Side-chain changes in an antibody Fv directed at a DUF1488 family protein

The site on this Burkholderiales DUF1488 family protein poses a problem of mixed chemistry: its strands display hydrophobic side chains among charged and polar ones. A binder must cover the former without stranding the latter. All structures and binding changes here are computed, and none is measured.

Target, possibly one domain of the protein: MTEHDDDPESDFIESPLSQSVFRNGVAVRVEIYGDSRGGWILEIVDAANTSHVWNEHFETDQQALAEALRALDEEPLTFLGRATDRPLN

Starting Fv: VH: EVQLQQPGPVLVKPGASVRMSCKASGYTYNLYLVNWVKQSHGKSLEWIGIILSSGGSTKYNQKFKGKATLTVDTSSSTAYMELNSLTSEDSAVYYCTRKDLPESGQRTKYYWGQGTSVTVSS VL: DVVLTQTPLSLPVNIGDQASISCKSTKSLVEEDRVASLDWYLQKPGQSPQLLIYLVSNRFSGVPDRFSGSGSGTDFTLKISRVEAEDLGVYYCFQRDYGYTFGSGTKLEIK

The two are predicted to dock like this:
Amino acid sequence: MTEHDDDPESDFIESPLSQSVFRNGVAVRVEIYGDSRGGWILEIVDAANTSHVWNEHFETDQQALAEALRALDEEPLTFLGRATDRPLN
Amino acid sequence: EVQLQQPGPVLVKPGASVRMSCKASGYTYNLYLVNWVKQSHGKSLEWIGIILSSGGSTKYNQKFKGKATLTVDTSSSTAYMELNSLTSEDSAVYYCTRKDLPESGQRTKYYWGQGTSVTVSS
Amino acid sequence: DVVLTQTPLSLPVNIGDQASISCKSTKSLVEEDRVASLDWYLQKPGQSPQLLIYLVSNRFSGVPDRFSGSGSGTDFTLKISRVEAEDLGVYYCFQRDYGYTFGSGTKLEIK
């Protein structure tokens, strides 16, 4: 990826803060991405491949990561991806 | 329930351009990611690039910069790829694959189109 | 610039055999407290690729439990405990930790 700002409009940017996280017994992939003109989108993908996308965009990718970690701390069962969330469909 | 519709085979002459569509049908979301993938005969899959529906932001595989252009039409839930300056090396099957980004926790995956076969022939 | 090399390139089997496919990365995919973003796809003849396994070891919905994935670092494996006719096709590993890269492919075919 070339670090060049000559034409930054509309670039898709995957934050280097995107990462898989194991926290409070929950394993997820935290995806943080956006464009050079807008805010950052936060997505958490749990072990059942369920996507949890925040409606709000974040001003910084650090804020997005902080929200992901807060959510994992406060609502870990939401992201557990176990048999209770196991899709039969 | 989401199905991706790609056009059928196209035959084009060297030096021309081709623009192919990837249209989602059924229930769709406004926020989604679309990737494009090339599969040449007898070769593995190659990632071309990704586009985000909001704002139309893109990232390209360096190999395809200048060759491929990705766009979206959010009103019709359709993504497009244009390939320019076609040569015989561009003959391949081109897949689009899409992941919807729902606000509520829902099981998601990248859905694949059936592919568009492009044949560049003089 | 990550390359995923799969072995073998062709894997002839009899129905009912166990099959094992290796995917090796030129760069260690994310470890420590993290799960590698490595997926497995099956492309059956005449079809588009289908997701089988995501995040190394998680079976996608509807994928039979005879498929299992494992691995870490540079070495990942897909196993099929008892091959069935519908399992024939080309298997690809795919990583998203350093750009987006498909493996070289492994064709599972009848002996």

H: and L: mark the binder's heavy and light chains, target residues have no prefix, and numbering is sequential along each chain. Initially, CDR-H1 and CDR-H2 cover F12, Y33 and I41, CDR-H3 pairs with the backbone at N49 and S51, and the light chain meets R29 and E31. The starting Fv is the first lead.

1. The first mutant combines H:R107P, H:T108Y and L:Y54G. In CDR-H3, H:R107 grazes N49 and T50, and H:T108 hydrogen-bonds to N49 and S51; framework residue L:Y54 bonds to the A47 backbone. Predicted binding rises, and all three mutations are kept. Those bonds disappear, but H:Y108 packs against N49, L:R59 bonds to it, and L:Y100 reaches E14. Removing the light-chain tyrosine may allow this reseating.

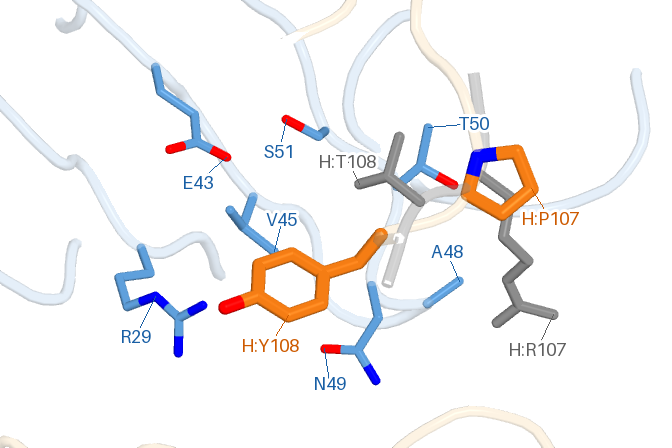
H:T108Y and H:R107P near N49, T50 and S51, with old side chains gray, new ones orange and target residues blue. These views use one predicted model apiece and draw its polar contacts as dashes; the text goes by what most predictions agree on, which may be fewer bonds.

2. Next come H:L31P, H:L52P, H:S54E and H:L101I. The leucines contact, respectively, I41; F12, D35 and I41; and V53. H:S54 has no steady partner. The variant is predicted to be strongly affinity-reducing. H:I101 adds Y33 and I41, but H:P52 moves to I13, and H:L33 and H:I50 lose F12. The prolines plausibly distort the hydrophobic cradle around that ring.

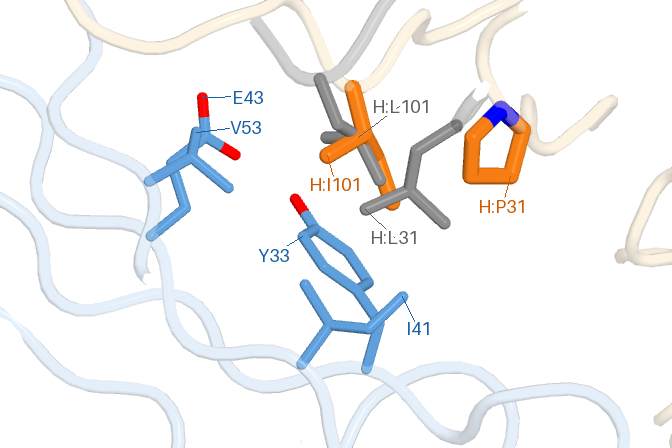
H:L101I and H:L31P with Y33, I41 and V53.

3. H:I50L, H:L101P and H:G105Q replace residues that rest on F12, rest on V53 and skim T50–H52, respectively. Introducing them decreases computed affinity. H:Q105 pairs with the S51 backbone, but H:L50 and H:P101 have no steady contacts. The lost hydrophobic packing probably outweighs the new pairing.

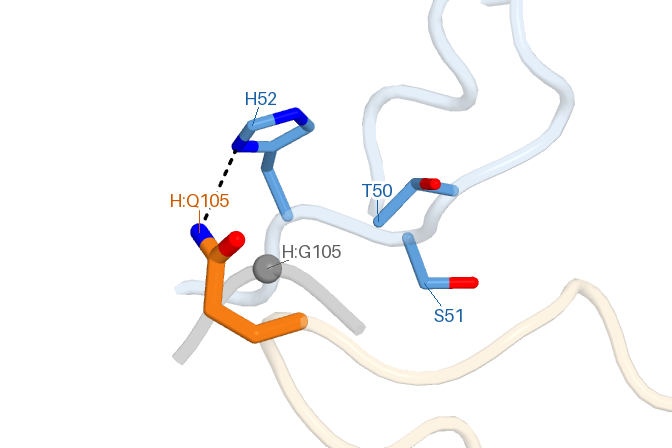
H:G105Q beside T50, S51 and H52.

4. H:Q106E alters a residue lightly touching T50 and S51, and L:R34Q a CDR-L1 residue lying against Q19. The predicted effect is stronger binding, and both mutations join the current lead. H:E106 remains peripheral, while L:Q34 retains Q19 and hydrogen-bonds to the backbone and side chain of S20. A neutral amide may suit a patch near the positive R29, although neither mutation is tested alone.

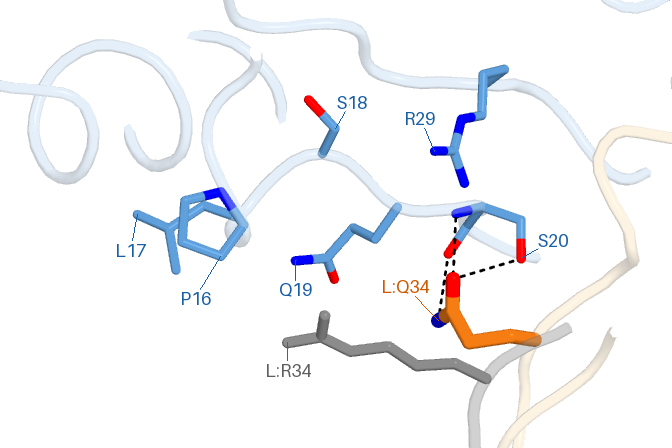
L:R34Q with Q19, S20 and R29.

5. H:L31F, H:I50V and L:F60H change residues packed against I41, F12 and N49, respectively. In the model, they render the binder much less sticky. The heavy-chain contacts persist, but L:H60 trades N49 for a bond to the A48 backbone, and L:R59 loses its N49 bond. A looser hold on N49 may contribute.

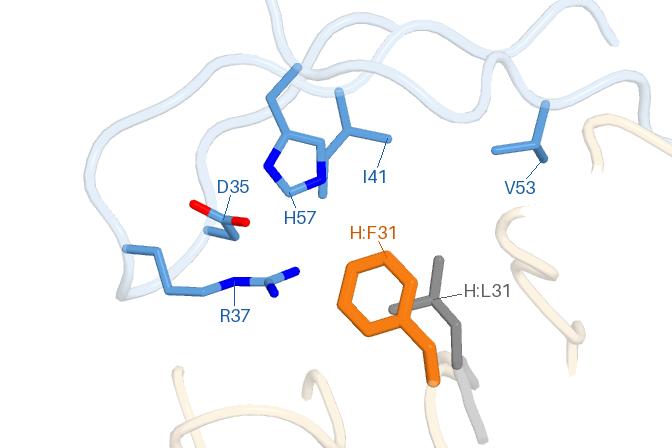
H:L31F near I41, V53 and H57.

6. L:S37H replaces a serine that brushes R29, and L:S61N one without a steady partner. Predicted binding drops sharply. L:H37 packs and hydrogen-bonds with R29, L:N61 grazes R86, and H:S57 leaves D35 as the pose shifts. The contacts do not readily explain so large a loss.

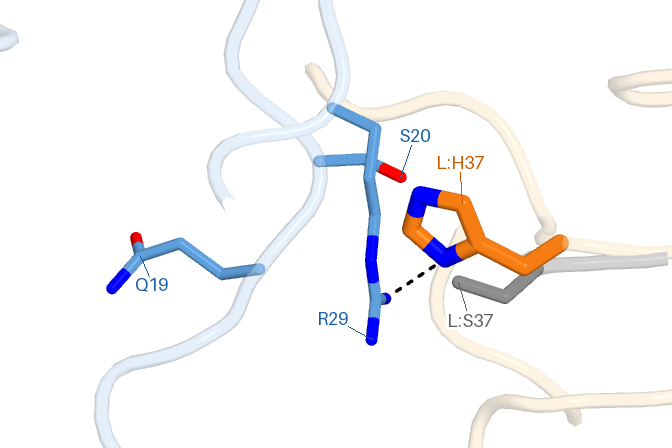
L:S37H with Q19, S20 and R29.

7. This mutant carries H:L52V, H:P102W, L:Y98L and L:Y100N. H:L52 covers F12 and I41, H:P102 skims V53, L:Y98 has no steady contact, and L:Y100 packs and bonds with E14. The combination is predicted to be markedly affinity-reducing. H:V52 meets I13 instead, neighboring residues lose F12, and L:N100 misses E14. The shorter side chains probably weaken both sites.

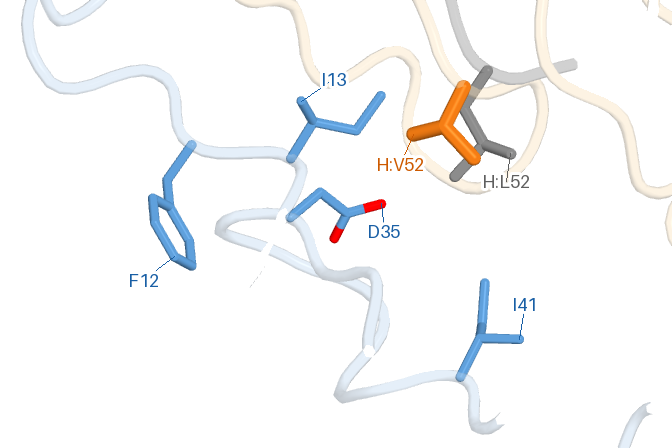
H:L52V near F12, I13 and I41.

8. H:S57G, H:K59P and H:E103R replace residues contacting D11, F12 and D35; S10 and F12; and N55, respectively. Introducing them greatly decreases modelled affinity. H:R103 bonds to N55, but H:P59 lies on I13, and H:L33, H:I50 and H:L52 all leave F12. Glycine and proline may destabilize the CDR-H2 segment that holds this ring.

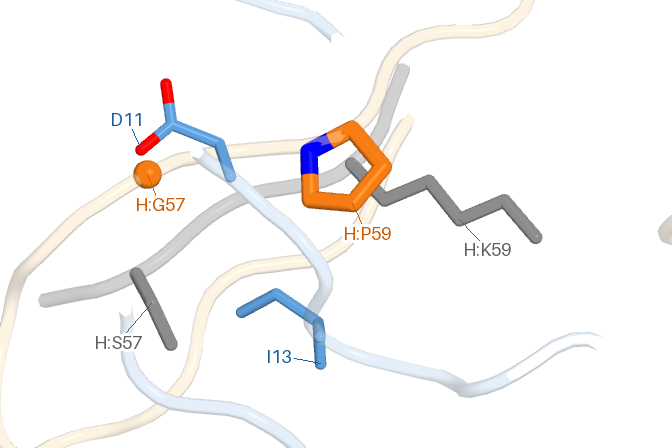
H:S57G and H:K59P near D11 and I13, with the old binder overlaid on the new pose.

9. H:Y108P is combined with L:G54N, L:L55M and L:F60W. H:Y108 rests on N49 and T50, L:G54 grazes N49, L:L55 contacts R29, and L:F60 contacts N49. Binding is expected to get much weaker. L:M55 spreads across S20 and A27–R29, but H:P108 slides to T50 and S51, and the heavy chain exchanges F12 for I13. Changes around N49 may displace the distant cradle.

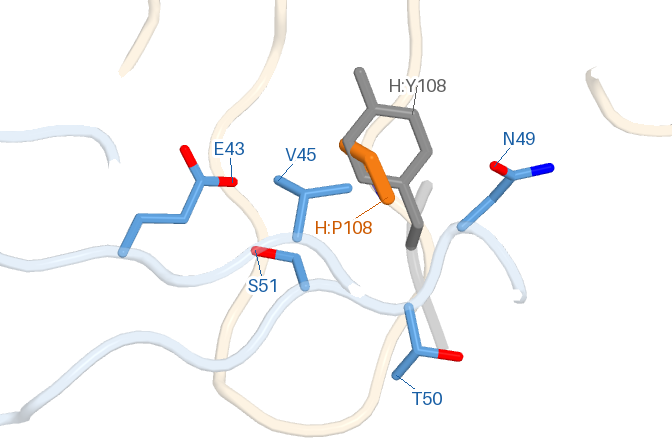
H:Y108P near N49, T50 and S51.

10. H:L33I alters a CDR-H1 contact with F12, and H:Y108K the packing on N49 and T50. Together they leave the modelled binder far less sticky. H:I33 meets Y33 instead, H:K108 only skims N49–S51, and H:I50 and H:L52 switch to I13. Isoleucine's branching near the backbone may fit F12 poorly, though the lysine could also be responsible.

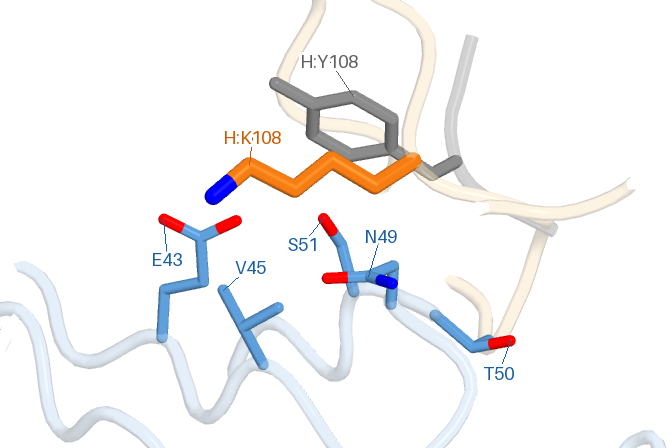
H:Y108K near V45, N49 and S51.

11. H:S54W, H:Y108N and L:R59F remove a serine grazing D35, the tyrosine on N49 and T50, and an arginine bonded to N49. Computed binding drops steeply. H:W54 packs on Y33, D35 and I41, and H:N108 hydrogen-bonds to N49, yet L:F59 loses that partner and the cradle releases F12. The local gains apparently cannot offset these losses.

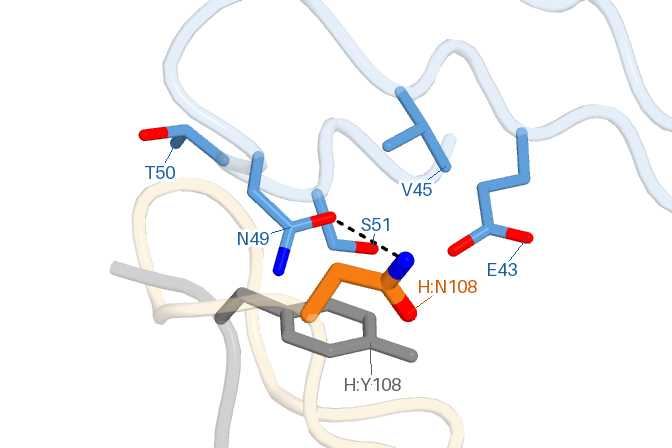
H:Y108N with V45, N49 and S51.

12. H:L33I is joined by L:E31W, L:S37W and L:F60Q. The old residues contact F12, nothing steadily, R29 faintly, and N49, respectively. This variant is predicted to be strongly affinity-reducing. H:I33 again trades F12 for Y33, and L:Q60 bonds to N49. L:W37 covers R29, E31 and V45, but its bulk may displace neighbors, since light-chain packing on Q19, S20 and R29 is lost elsewhere.

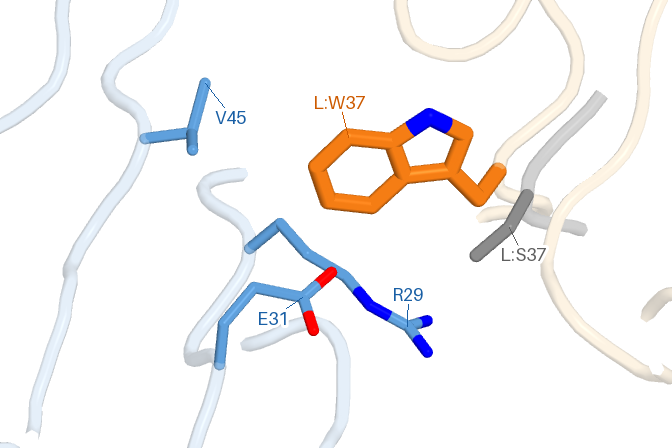
L:S37W against R29, E31 and V45.

13. The mutations are H:G55E, H:Y108F, L:S37D and L:N58D. H:G55 and L:S37 graze R37 and R29, H:Y108 rests on N49 and T50, and L:N58 bonds to N49. Introducing them greatly decreases predicted affinity. H:F108 pairs with the N49 backbone, while L:D58 loses its bond. H:E55 and L:D37 form salt bridges with R37 and R29 but approach D35 and E31, so repulsion may cancel the benefit.

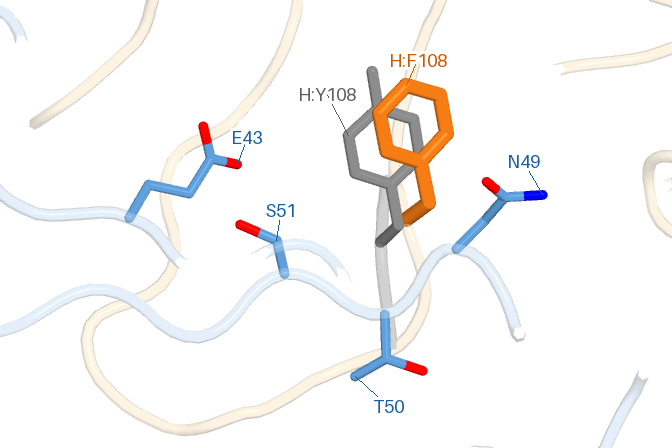
H:Y108F beside N49, T50 and S51.

14. H:L33I is paired with H:L101E, altering the leucines on F12 and on Y33 and V53. The predicted effect is much weaker binding. No reliable pose emerges, so new contacts cannot be assigned. A carboxylate would plausibly be unwelcome on this hydrophobic patch near the acidic E43.

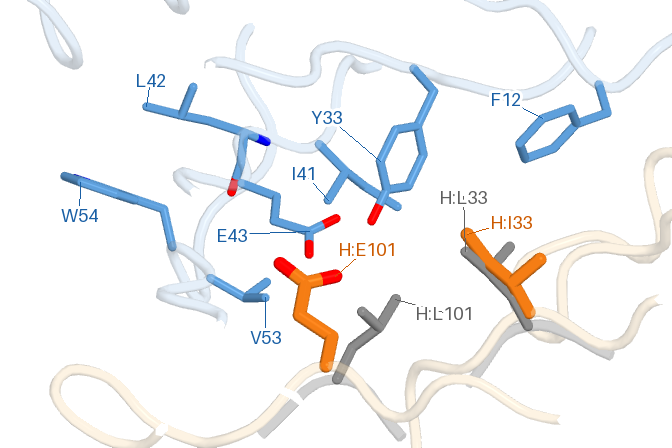
H:L101E and H:L33I near F12, Y33, E43 and V53, with the variant overlaid on the earlier pose.

15. This mutant has H:S54R, H:Y108A, L:E31D and L:Q34R. H:S54 grazes D35, H:Y108 rests on N49 and T50, L:E31 has no steady partner, and L:Q34 engages Q19 and S20. The modelled binder becomes less sticky. H:R54 bonds to H57 and the G39 backbone, but H:A108 makes only faint contact and L:R34 gives up S20, which probably costs more.

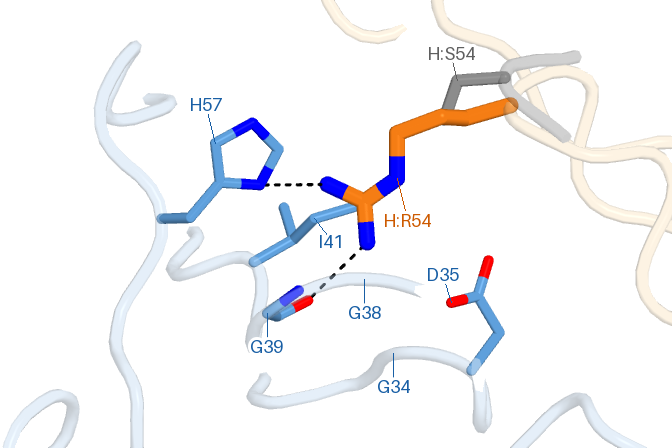
H:S54R with G39, I41 and H57.

16. H:S54R and L:E31D recur with H:G55W and H:Y108I. In the current lead, H:S54 and H:G55 skim D35 and R37, L:E31 lacks steady contact, and H:Y108 rests on N49 and T50. Predicted binding rises, and all four mutations are kept. H:R54 bonds to the N55 backbone, and H:W55 covers G34, D35, G39, I41 and H57. H:I108 packs on V45, N49 and S51 while pairing with the N49 backbone. The preceding mutant shares H:S54R and L:E31D, so the difference between the two points to tryptophan, isoleucine or the retained L:Q34.

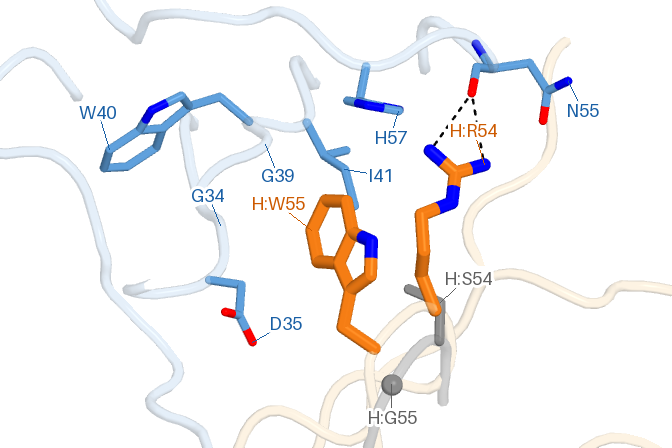
H:G55W and H:S54R with G34, D35, G39, I41, N55 and H57.

The best design combines mutants 1, 4 and 16, with H:I108 superseding the tyrosine. It has a confidently modelled interface and is predicted to bind far better than the starting Fv.

Final Fv: VH: EVQLQQPGPVLVKPGASVRMSCKASGYTYNLYLVNWVKQSHGKSLEWIGIILSRWGSTKYNQKFKGKATLTVDTSSSTAYMELNSLTSEDSAVYYCTRKDLPESGEPIKYYWGQGTSVTVSS VL: DVVLTQTPLSLPVNIGDQASISCKSTKSLVDEDQVASLDWYLQKPGQSPQLLIGLVSNRFSGVPDRFSGSGSGTDFTLKISRVEAEDLGVYYCFQRDYGYTFGSGTKLEIK

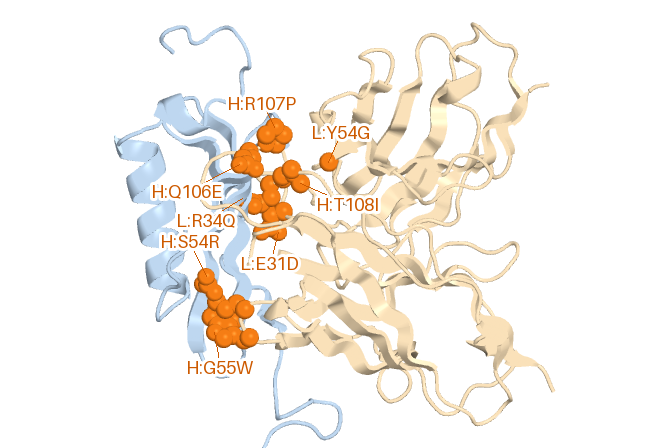
The final complex, with the target pale blue, the binder pale orange and side chains differing from the start as orange spheres.

The predictions favor an intact aliphatic cradle for F12, made of H:L33, H:I50 and H:L52, with leucines at H:31 and H:101 covering I41, Y33 and V53. They also favor tryptophan at H:55 over the glycine-rich patch and isoleucine at H:108 against V45, although neither is tested alone. The polar surroundings suit L:Q34 at S20, L:N58, L:R59 and L:F60 around N49, L:Y100 at E14, and salt bridges from H:K99 to E43 and L:R96 to E31.

The predictions disfavor combinations that shift the cradle from F12 to I13, put proline in place of a contacting leucine, enlarge L:S37, or place acids beside the target's own carboxylates. Added contacts appear useful only when the existing hydrophobic anchors stay seated.